The target was an SH3b domain-containing protein from Streptomyces.

Target sequence: MALRSAPNRGSQIIRFAHRGDAVSIFCKTGGETVQGNPLWYLLTDGTWAWGAARYIDTIGPAPRWC

Starting antibody Fv, its heavy (H:) and light (L:) chains each numbered sequentially: VH: QVQLQESGPGLVKPSETLSLTCTVSGGSVIVPPYYWGWIRQPPGKGLEWIGSILGSISTNYNPSLKSRVTISVDTSKNQFSLKMNSMTAADTAVYYCARIRLGLSPSLPGQVLRNLDYWGQGTLVTVSS VL: QSALTQPPSVSGAPGQRVAISCTGSSANIGAGEPVHWYQQLPRTAPKLLIYGNSERPSGVPDRFSGSQSGTSASLVITGLQPEDEADYFCQSFDESLRAIVFGTGTKVTVL

Predicted structure:
Amino acid sequence: MALRSAPNRGSQIIRFAHRGDAVSIFCKTGGETVQGNPLWYLLTDGTWAWGAARYIDTIGPAPRWC
Amino acid sequence: QVQLQESGPGLVKPSETLSLTCTVSGGSVIVPPYYWGWIRQPPGKGLEWIGSILGSISTNYNPSLKSRVTISVDTSKNQFSLKMNSMTAADTAVYYCARIRLGLSPSLPGQVLRNLDYWGQGTLVTVSS
Amino acid sequence: QSALTQPPSVSGAPGQRVAISCTGSSANIGAGEPVHWYQQLPRTAPKLLIYGNSERPSGVPDRFSGSQSGTSASLVITGLQPEDEADYFCQSFDESLRAIVFGTGTKVTVL
């Protein structure tokens, strides 16, 4: 999936994550709705980037709000 | 070193829209992990958070003001702005812009700090006919 | 309106100790949301004084200290000095409102 510079699909692609990749979720916020899910995760792996929550399964406690 | 400066009219007529801009230097309004926020203080009174913006588009508003507040970012000018509709005399206040840090602390695991580490100098907005 | 409650004023002589309470609820301080403190000198913008309940930014004297317990927080000023005469505000986050909330403010007077 494309990881972006803002919590929407129109923003610059920063990097890609592939199925099975582990990502570090810093916080969650609202953004563009993707397949019924309005949430986006701010990710810290290397460079700050936004991923649509629809495509990211969480492990452990639910992410905190930004 | 980050600096913030408010600009906009100091006088607004009742029922009109307030429009303020905050110019940020020494840092970027689009780079996480910072919210960019507006706070107001009626003369001789306390502080009230109006709202904040993250990632240039993700807004969070004070529920008591949400229906008449819009915060937006102009990335080309490194600015963020406040629009507040339907101004009344009760909205007379000093308006501040500020940076809100989304920080972590080892002593507070699982918690997000939301401290306002840089403030503008403030601009008085008077609502008067 | 969810505000954190502070006493309107406290006073002390130079060299003395004053404490400012900040009382919240189970939706904010009691939920574990950190408390921050700001000093506002007359006719100036607020300035961060304490963050994360008890941390001092660089340049803040160690006579300022903060703590949190239950639904409340406290700012303590020891060795009170004339330049400490200011308004002081606590601030946290309310999880139920998803909102930044400030305290009602406390004026510190140096006698």
């Amino acid at each position: 999936m494309a990881l972006r510079s803002a919590p929407n699909r129109g923003s610059q692609i920063i990097r890609f994550a592939h199925r099975g990749d582990a990502v570090s979720i810093f916080c969650k916020t609202g953004g563009e709705t993707v397949q019924g899910n309005p949430l986006w995760y701010l990710l810290t792996d290397g460079t700050w980037a936004w991923g649509a929550a629809r495509y990211i399964d969480t492990i452990g406690p639910a992410p905190r709000w930004c | 070193q980050v600096q913030l400066q408010e600009s906009g009219p100091g006088l607004v007529k009742p029922s009109e829209t307030l429009s303020l801009t905050c110019t940020v230097s020494g840092g970027s309004v689009i780079v996480p992990p910072y919210y960019w926020g507006w706070i107001r203080q009626p003369p001789g009174k306390g502080l009230e958070w109006i709202g904040s913006i993250l990632g240039s588009i993700s807004t969070n508003y004070n529920p008591s003001l949400k229906s008449r507040v819009t915060i937006s970012v102009d990335t080309s000018k490194n600015q963020f702005s406040l629009k507040m509709n339907s101004m009344t005399a009760a909205d007379t206040a000093v308006y501040y812009c500020a940076r809100i840090r989304l920080g972590l602390s080892p002593s507070l695991p699982g918690q997000v700090l939301r401290n306002l580490d840089y403030w503008g100098q403030g601009t008085l907005v008077t609502v008067s006919s | 309106q969810s505000a954190l409650t502070q006493p309107p004023s406290v006073s002390g002589a130079p060299g003395q100790r004053v404490a400012i309470s900040c009382t919240g609820s189970s939706a904010n301080i009691g939920a574990g949301e950190p408390v921050h403190w700001y000093q506002q000198l007359p006719r100036t913008a607020p300035k961060l004084l304490i963050y994360g309940n008890s941390e001092r930014p660089s340049g803040v004297p160690d006579r300022f200290s903060g703590s949190q317990s239950g639904t409340s927080a406290s700012l303590v000023i020891t060795g009170l000095q004339p330049e400490d005469e200011a308004d002081y505000f606590c601030q946290s986050f309310d999880e139920s409102l998803r909102a930044i909330v400030f305290g009602t403010g406390t004026k510190v007077t140096v006698l």

All structures and outcomes here were computed by a model, and none was verified by experiment.

## Step 1: H:L54Y, H:L104V, L:R98L

H:L54, in CDR-H2, lay against the target's T29, W50 and C66 (target residues carry no prefix). H:L104, in CDR-H3, touched F26, and L:R98, in CDR-L3, rested on W65. With all three swapped, predicted binding was reduced. The model could not place the antibody reliably, leaving no contacts to interpret, and the starting design remained the parent.

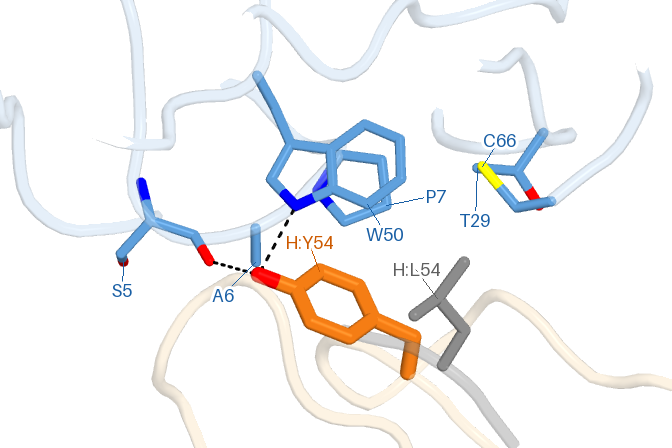
H:L54Y near the target's T29, W50 and C66, with the old side chain gray, the new one orange and target residues blue. Only one of the repeated predictions is pictured each time, with dashes for its possible hydrogen bonds; the text goes by what most predictions agree on, which may be fewer bonds.

## Step 2: H:P32Q, H:L54I, H:L108R

H:P32, in CDR-H1, touched L42 and W48. H:L54 bridged T29, W50 and C66, while H:L108 had no lasting contact. The combination was predicted to be beneficial and became the parent. H:Q32 added W50 to its neighbours, H:I54 kept only W50, and H:R108 stayed clear of the target. Glutamine's longer reach across the tryptophans may have helped, though no swap was tested alone.

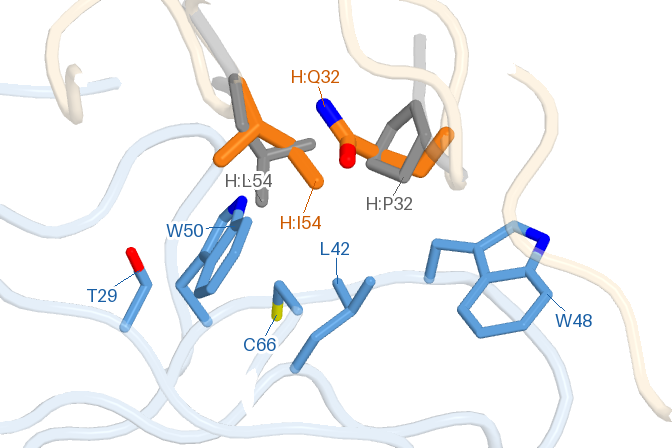
H:P32Q and H:L54I with T29, L42, W48, W50 and C66.

## Step 3: H:Q32P, H:I54L, H:N60R

Two swaps restored starting residues, replacing H:Q32 (on L42, W48 and W50) and H:I54 (on W50). The third changed H:N60, which had no regular partner. Predicted affinity was much lower. H:P32 lost W50, although H:L54 regained C66 and H:R60 hydrogen-bonded to the C66 backbone. Extra contacts did not guarantee a better design.

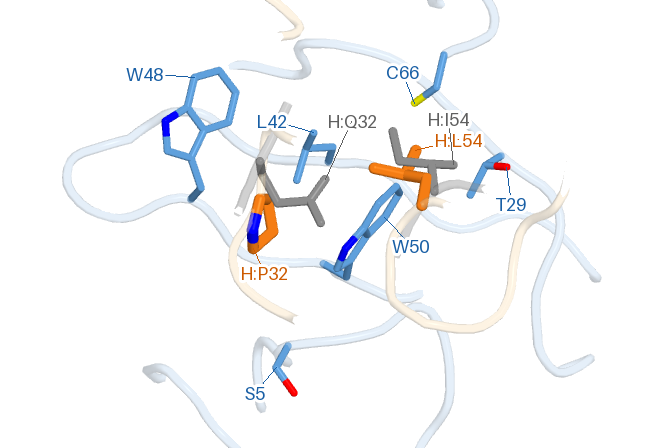
H:Q32P and H:I54L with L42, W48, W50 and C66.

## Step 4: L:R98I

L:R98, which lay against W65, was swapped alone. The variant was predicted to bind worse. Isoleucine only grazed W65, probably because it was too short to replace arginine, whose long chain and positive charge both suit an aromatic ring.

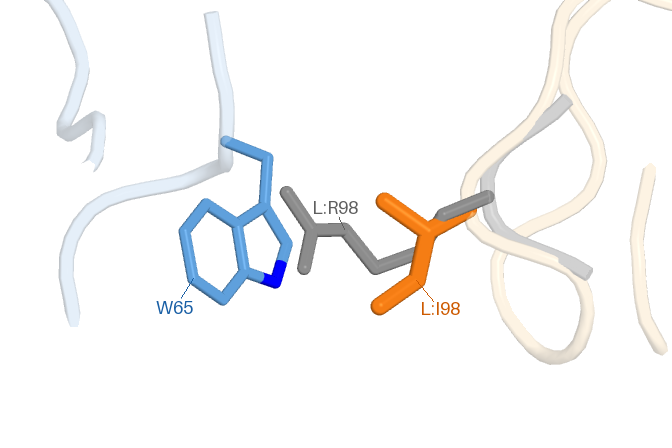
L:R98I beside W65.

## Step 5: H:R114M

H:R114, in CDR-H3, hydrogen-bonded to the W65 backbone. Methionine in its place was predicted to be strongly deleterious. It merely brushed C66. Methionine is also long and flexible but has no hydrogen-bond donor in its side chain, so the lost bond was the likely cause.

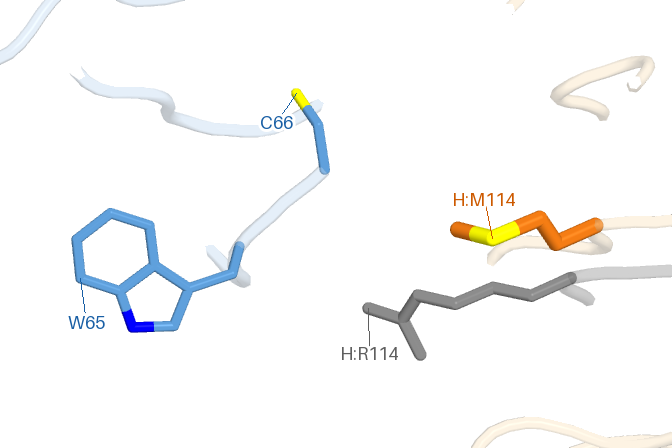
H:R114M with W65 and C66.

## Step 6: H:G103S, H:Q111Y, L:L97Q

None of these residues, two in CDR-H3 and one in CDR-L3, touched the target consistently. The modelled interface improved, and all three swaps were carried forward. H:Y111 lay against R64 and hydrogen-bonded to it, displacing H:V112 as its packing partner, while L:E33 and L:E95 formed salt bridges to the same arginine. H:I54 picked up T29, H:S103 skimmed F26, and L:Q97 made no stable contact. Surrounding R64 with a ring and two acids plausibly explained the gain, but the swaps were not separated.

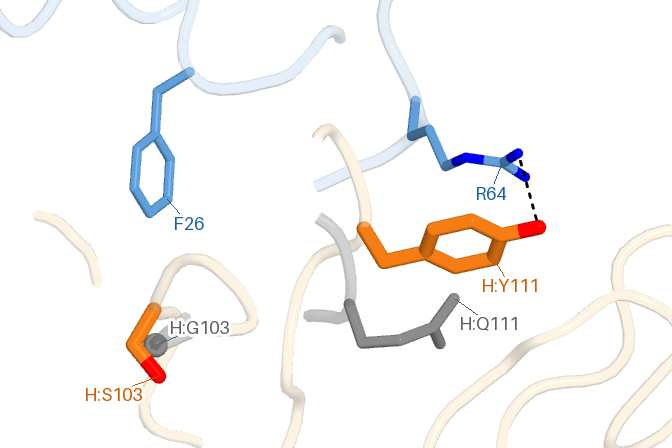
H:Q111Y and H:G103S with R64 and F26.

## Step 7: H:I54Y, H:G55L, L:R98M

H:I54 now sat against T29, W50 and C66, H:G55 lightly touched A6, P7 and W50, and L:R98 lay on W65. Predicted binding was sharply reduced, and no dependable pose emerged. Two bulkier neighbours may have crowded CDR-H2, although losing the arginine could also have contributed.

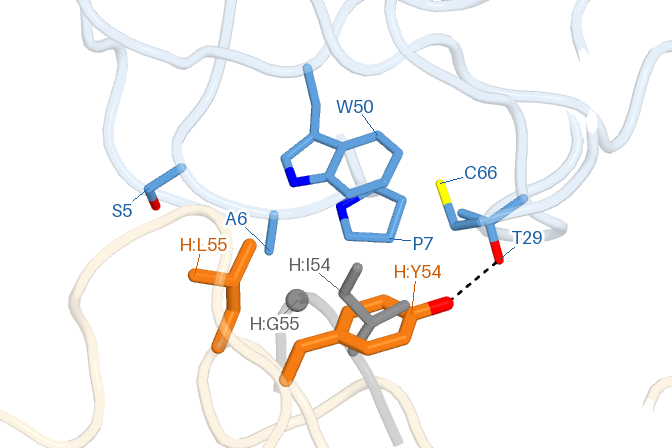
H:I54Y and H:G55L near A6, P7, T29, W50 and C66.

## Step 8: H:I54S

Serine alone replaced the isoleucine that touched T29, W50 and C66. This design was predicted to bind far worse, and its placement was uncertain. A small polar side chain presumably could not cover the largely nonpolar patch around W50.

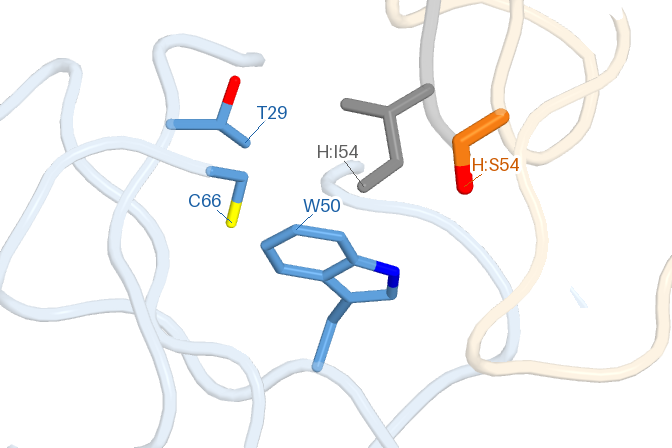
H:I54S with T29, W50 and C66.

## Step 9: L:R98W

The arginine resting on W65 became tryptophan. The modelled interface deteriorated greatly. L:W98 still touched W65, and H:V112 gained F26 and R64, but H:I54 lost T29 and C66, and H:I57 lost N8. The rigid ring seemed to shift the binder at the expense of CDR-H2. Together with step 4, this suggested that hydrophobicity alone was not enough here.

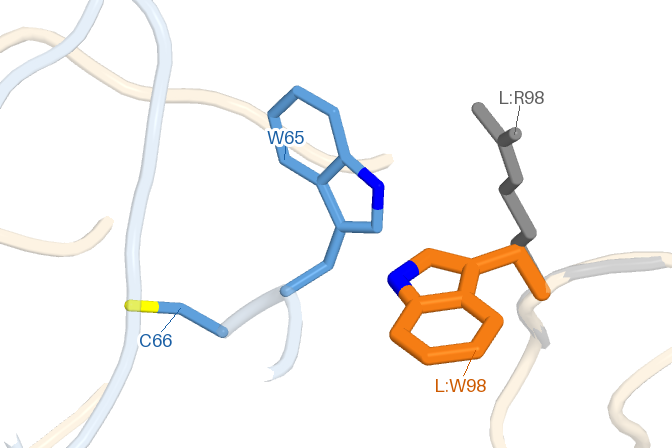
L:R98W near W65 and C66, with the old binder laid onto the new pose.

## Step 10: H:L102V, H:Y111R, L:E95K

H:L102, in CDR-H3, touched C66, while H:Y111 and L:E95 both held R64. The swaps were predicted to be highly deleterious and left no trustworthy pose. Two new positive charges beside R64 would be expected to repel it, though the shorter valine may have mattered too.

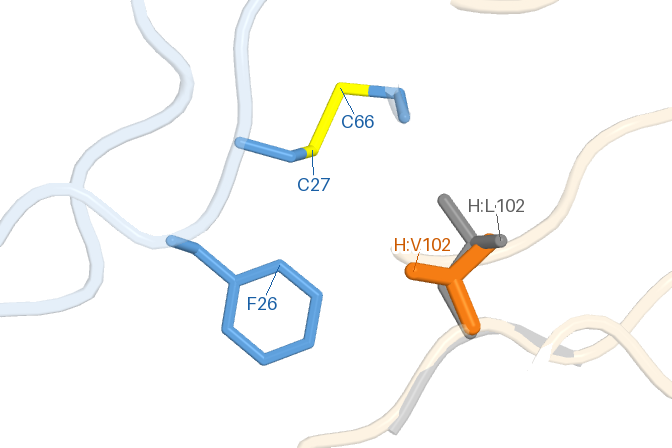
H:L102V near F26, C27 and C66, with the variant laid onto the earlier design's pose.

## Step 11: H:L102F, H:S103A, H:V112Y

H:L102 lay on C66, H:S103 grazed F26, and H:V112 grazed F26 and C27. Predicted binding was essentially unchanged, so the parent stayed. H:F102 spread over F26, C27 and C66, while H:Y112 touched F26 and R64 and hydrogen-bonded to the F26 backbone. However, H:I54 lost T29 and C66, and H:S58 lost its bond to G30. Gains in CDR-H3 apparently offset losses in CDR-H2.

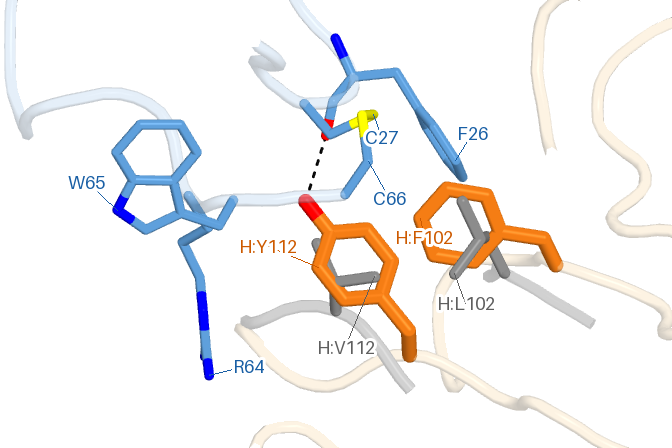
H:L102F and H:V112Y with F26, C27, R64 and C66.

## Step 12: H:Q32P, H:I57G, H:L104P

H:Q32 touched W48 and W50, H:I57 covered P7 and N8, and H:L104 met F26. Predicted affinity was far lower. H:P32 contacted S5, I14 and W48 but not W50, H:G57 lost both partners, and H:P104 kept F26. Hydrogen bonds from H:Y35 to C66 and from H:S58 to T29 also disappeared, suggesting that CDR-H1 and CDR-H2 had loosened.

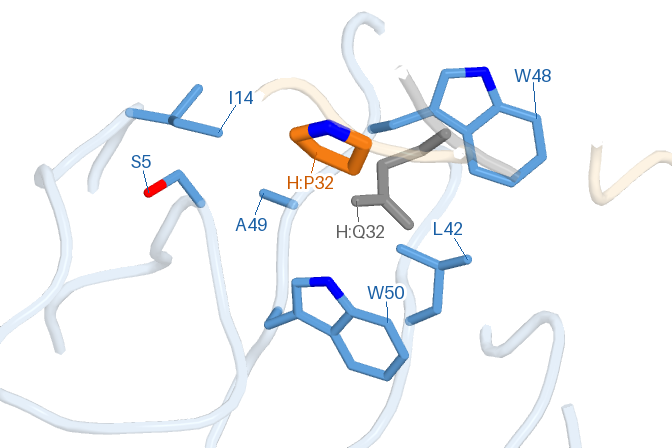
H:Q32P with S5, I14, W48 and W50.

## Step 13: H:L104P

The leucine on F26 was swapped for proline by itself. Predicted binding was improved, giving a new parent. H:P104 kept F26 and H:V112 joined it there, while H:I54 lost C66. Proline restricts the backbone and may have steadied CDR-H3 against the ring. The loss in step 12 therefore probably came from the other two swaps.

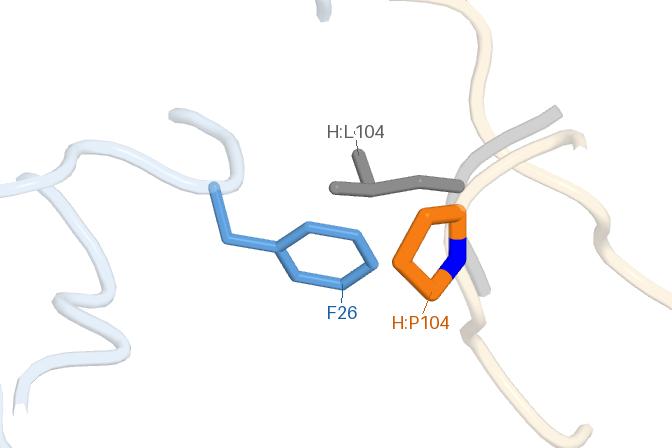
H:L104P beside F26.

## Step 14: H:I54Q, H:S103L, L:R98S

H:I54 rested on W50, H:S103 skimmed F26, and L:R98 lay against W65. The variant was predicted to bind much worse, and the model found no convincing pose. Disturbing both tryptophan contacts was a likely cause, consistent with the single swaps at H:54 and L:98.

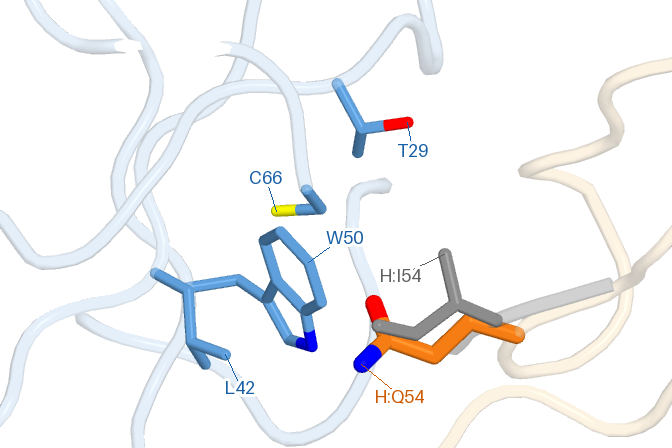
H:I54Q near T29, L42, W50 and C66, with the variant laid onto the earlier design's pose.

## Step 15: H:Q32F, H:P104I, H:V112T

H:Q32 touched W48 and W50, and both H:P104 and H:V112 touched F26. The modelled interface deteriorated markedly. All those contacts survived, and H:F32 added L42. However, H:Y35 lost its hydrogen bond to C66, and L:E95 traded its R64 salt bridge for packing and a bond to the W65 backbone. These changes, or losing proline's rigidity, may have been responsible.

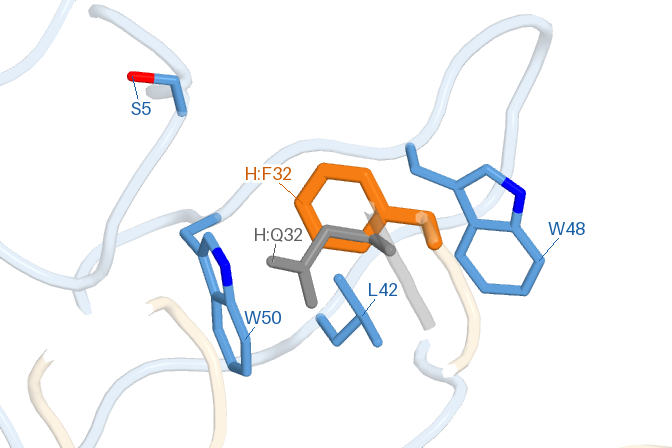
H:Q32F with S5, L42, W48 and W50.

## Step 16: H:P33G, H:I54L, H:Y111P

H:P33 lay on W48, H:I54 on W50, and H:Y111 held R64. Predicted binding was greatly reduced. H:L54 reached T29, W50 and C66, but H:G33 scarcely met W48, and H:P111 only brushed F26 and R64. H:Q32 also lost W50, and H:L102 and H:P104 left F26. Weaker coverage of the aromatic residues and R64 probably outweighed any gains.

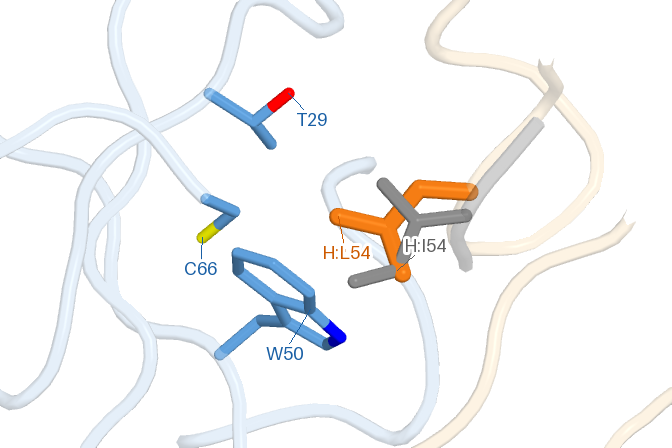
H:I54L with T29, W50 and C66.

## Step 17: H:S107T

H:S107, in CDR-H3, had no persistent target contact. The swap was predicted to be neutral and was not kept. Threonine also stayed off the target, so its extra methyl group presumably had little to act on.

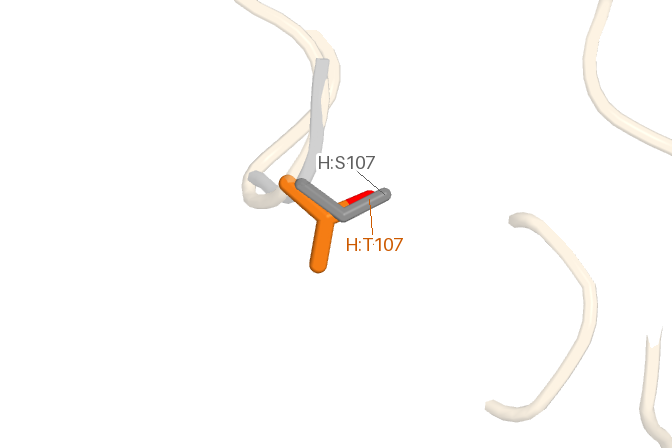
H:S107T, with no target residue close enough to be drawn.

## What the predictions favored

The best design came from step 13 and carried H:P32Q, H:L54I, H:G103S, H:L104P, H:L108R, H:Q111Y and L:L97Q. It was predicted to bind far better than the starting antibody, with a confidently modelled interface.

Final sequence: VH: QVQLQESGPGLVKPSETLSLTCTVSGGSVIVQPYYWGWIRQPPGKGLEWIGSIIGSISTNYNPSLKSRVTISVDTSKNQFSLKMNSMTAADTAVYYCARIRLSPSPSRPGYVLRNLDYWGQGTLVTVSS VL: QSALTQPPSVSGAPGQRVAISCTGSSANIGAGEPVHWYQQLPRTAPKLLIYGNSERPSGVPDRFSGSQSGTSASLVITGLQPEDEADYFCQSFDESQRAIVFGTGTKVTVL

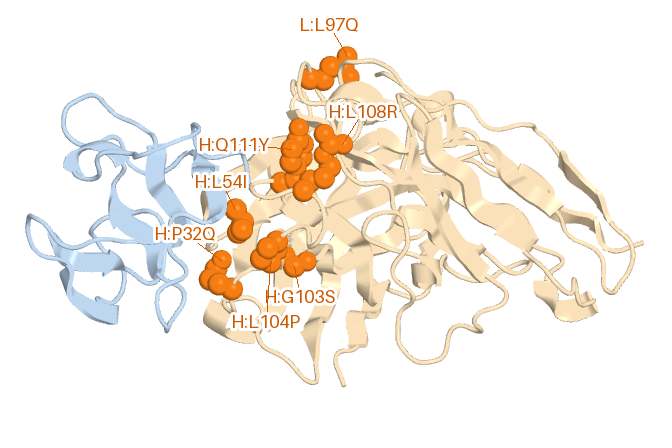
The final complex, with the target pale blue, the binder pale orange and side chains that differ from the start as orange spheres.

The predictions favored covering the target's aromatic residues with moderately sized side chains: H:Q32 and H:P33 on W48, H:Q32 and H:I54 on W50, and H:L102, H:P104 and H:V112 on F26. Nearby, H:I57 covered P7 and N8, and H:S58 hydrogen-bonded to T29 and G30. The target's C-terminal end favored more specific chemistry: H:Y111 and the acidic L:E33 and L:E95 around R64, arginine at L:98 against W65, and hydrogen bonds from H:R114 and H:Y35 to the W65 and C66 backbone.

Single swaps gave the clearest guidance, supporting proline at H:104, a nonpolar residue at H:54, and arginine at both H:114 and L:98. The predictions argued against serine at H:54, methionine at H:114, and isoleucine or tryptophan at L:98. Less directly, combined swaps warned against positive charge beside R64, extra bulk at H:54 and H:55, and glycine at H:33 or H:57.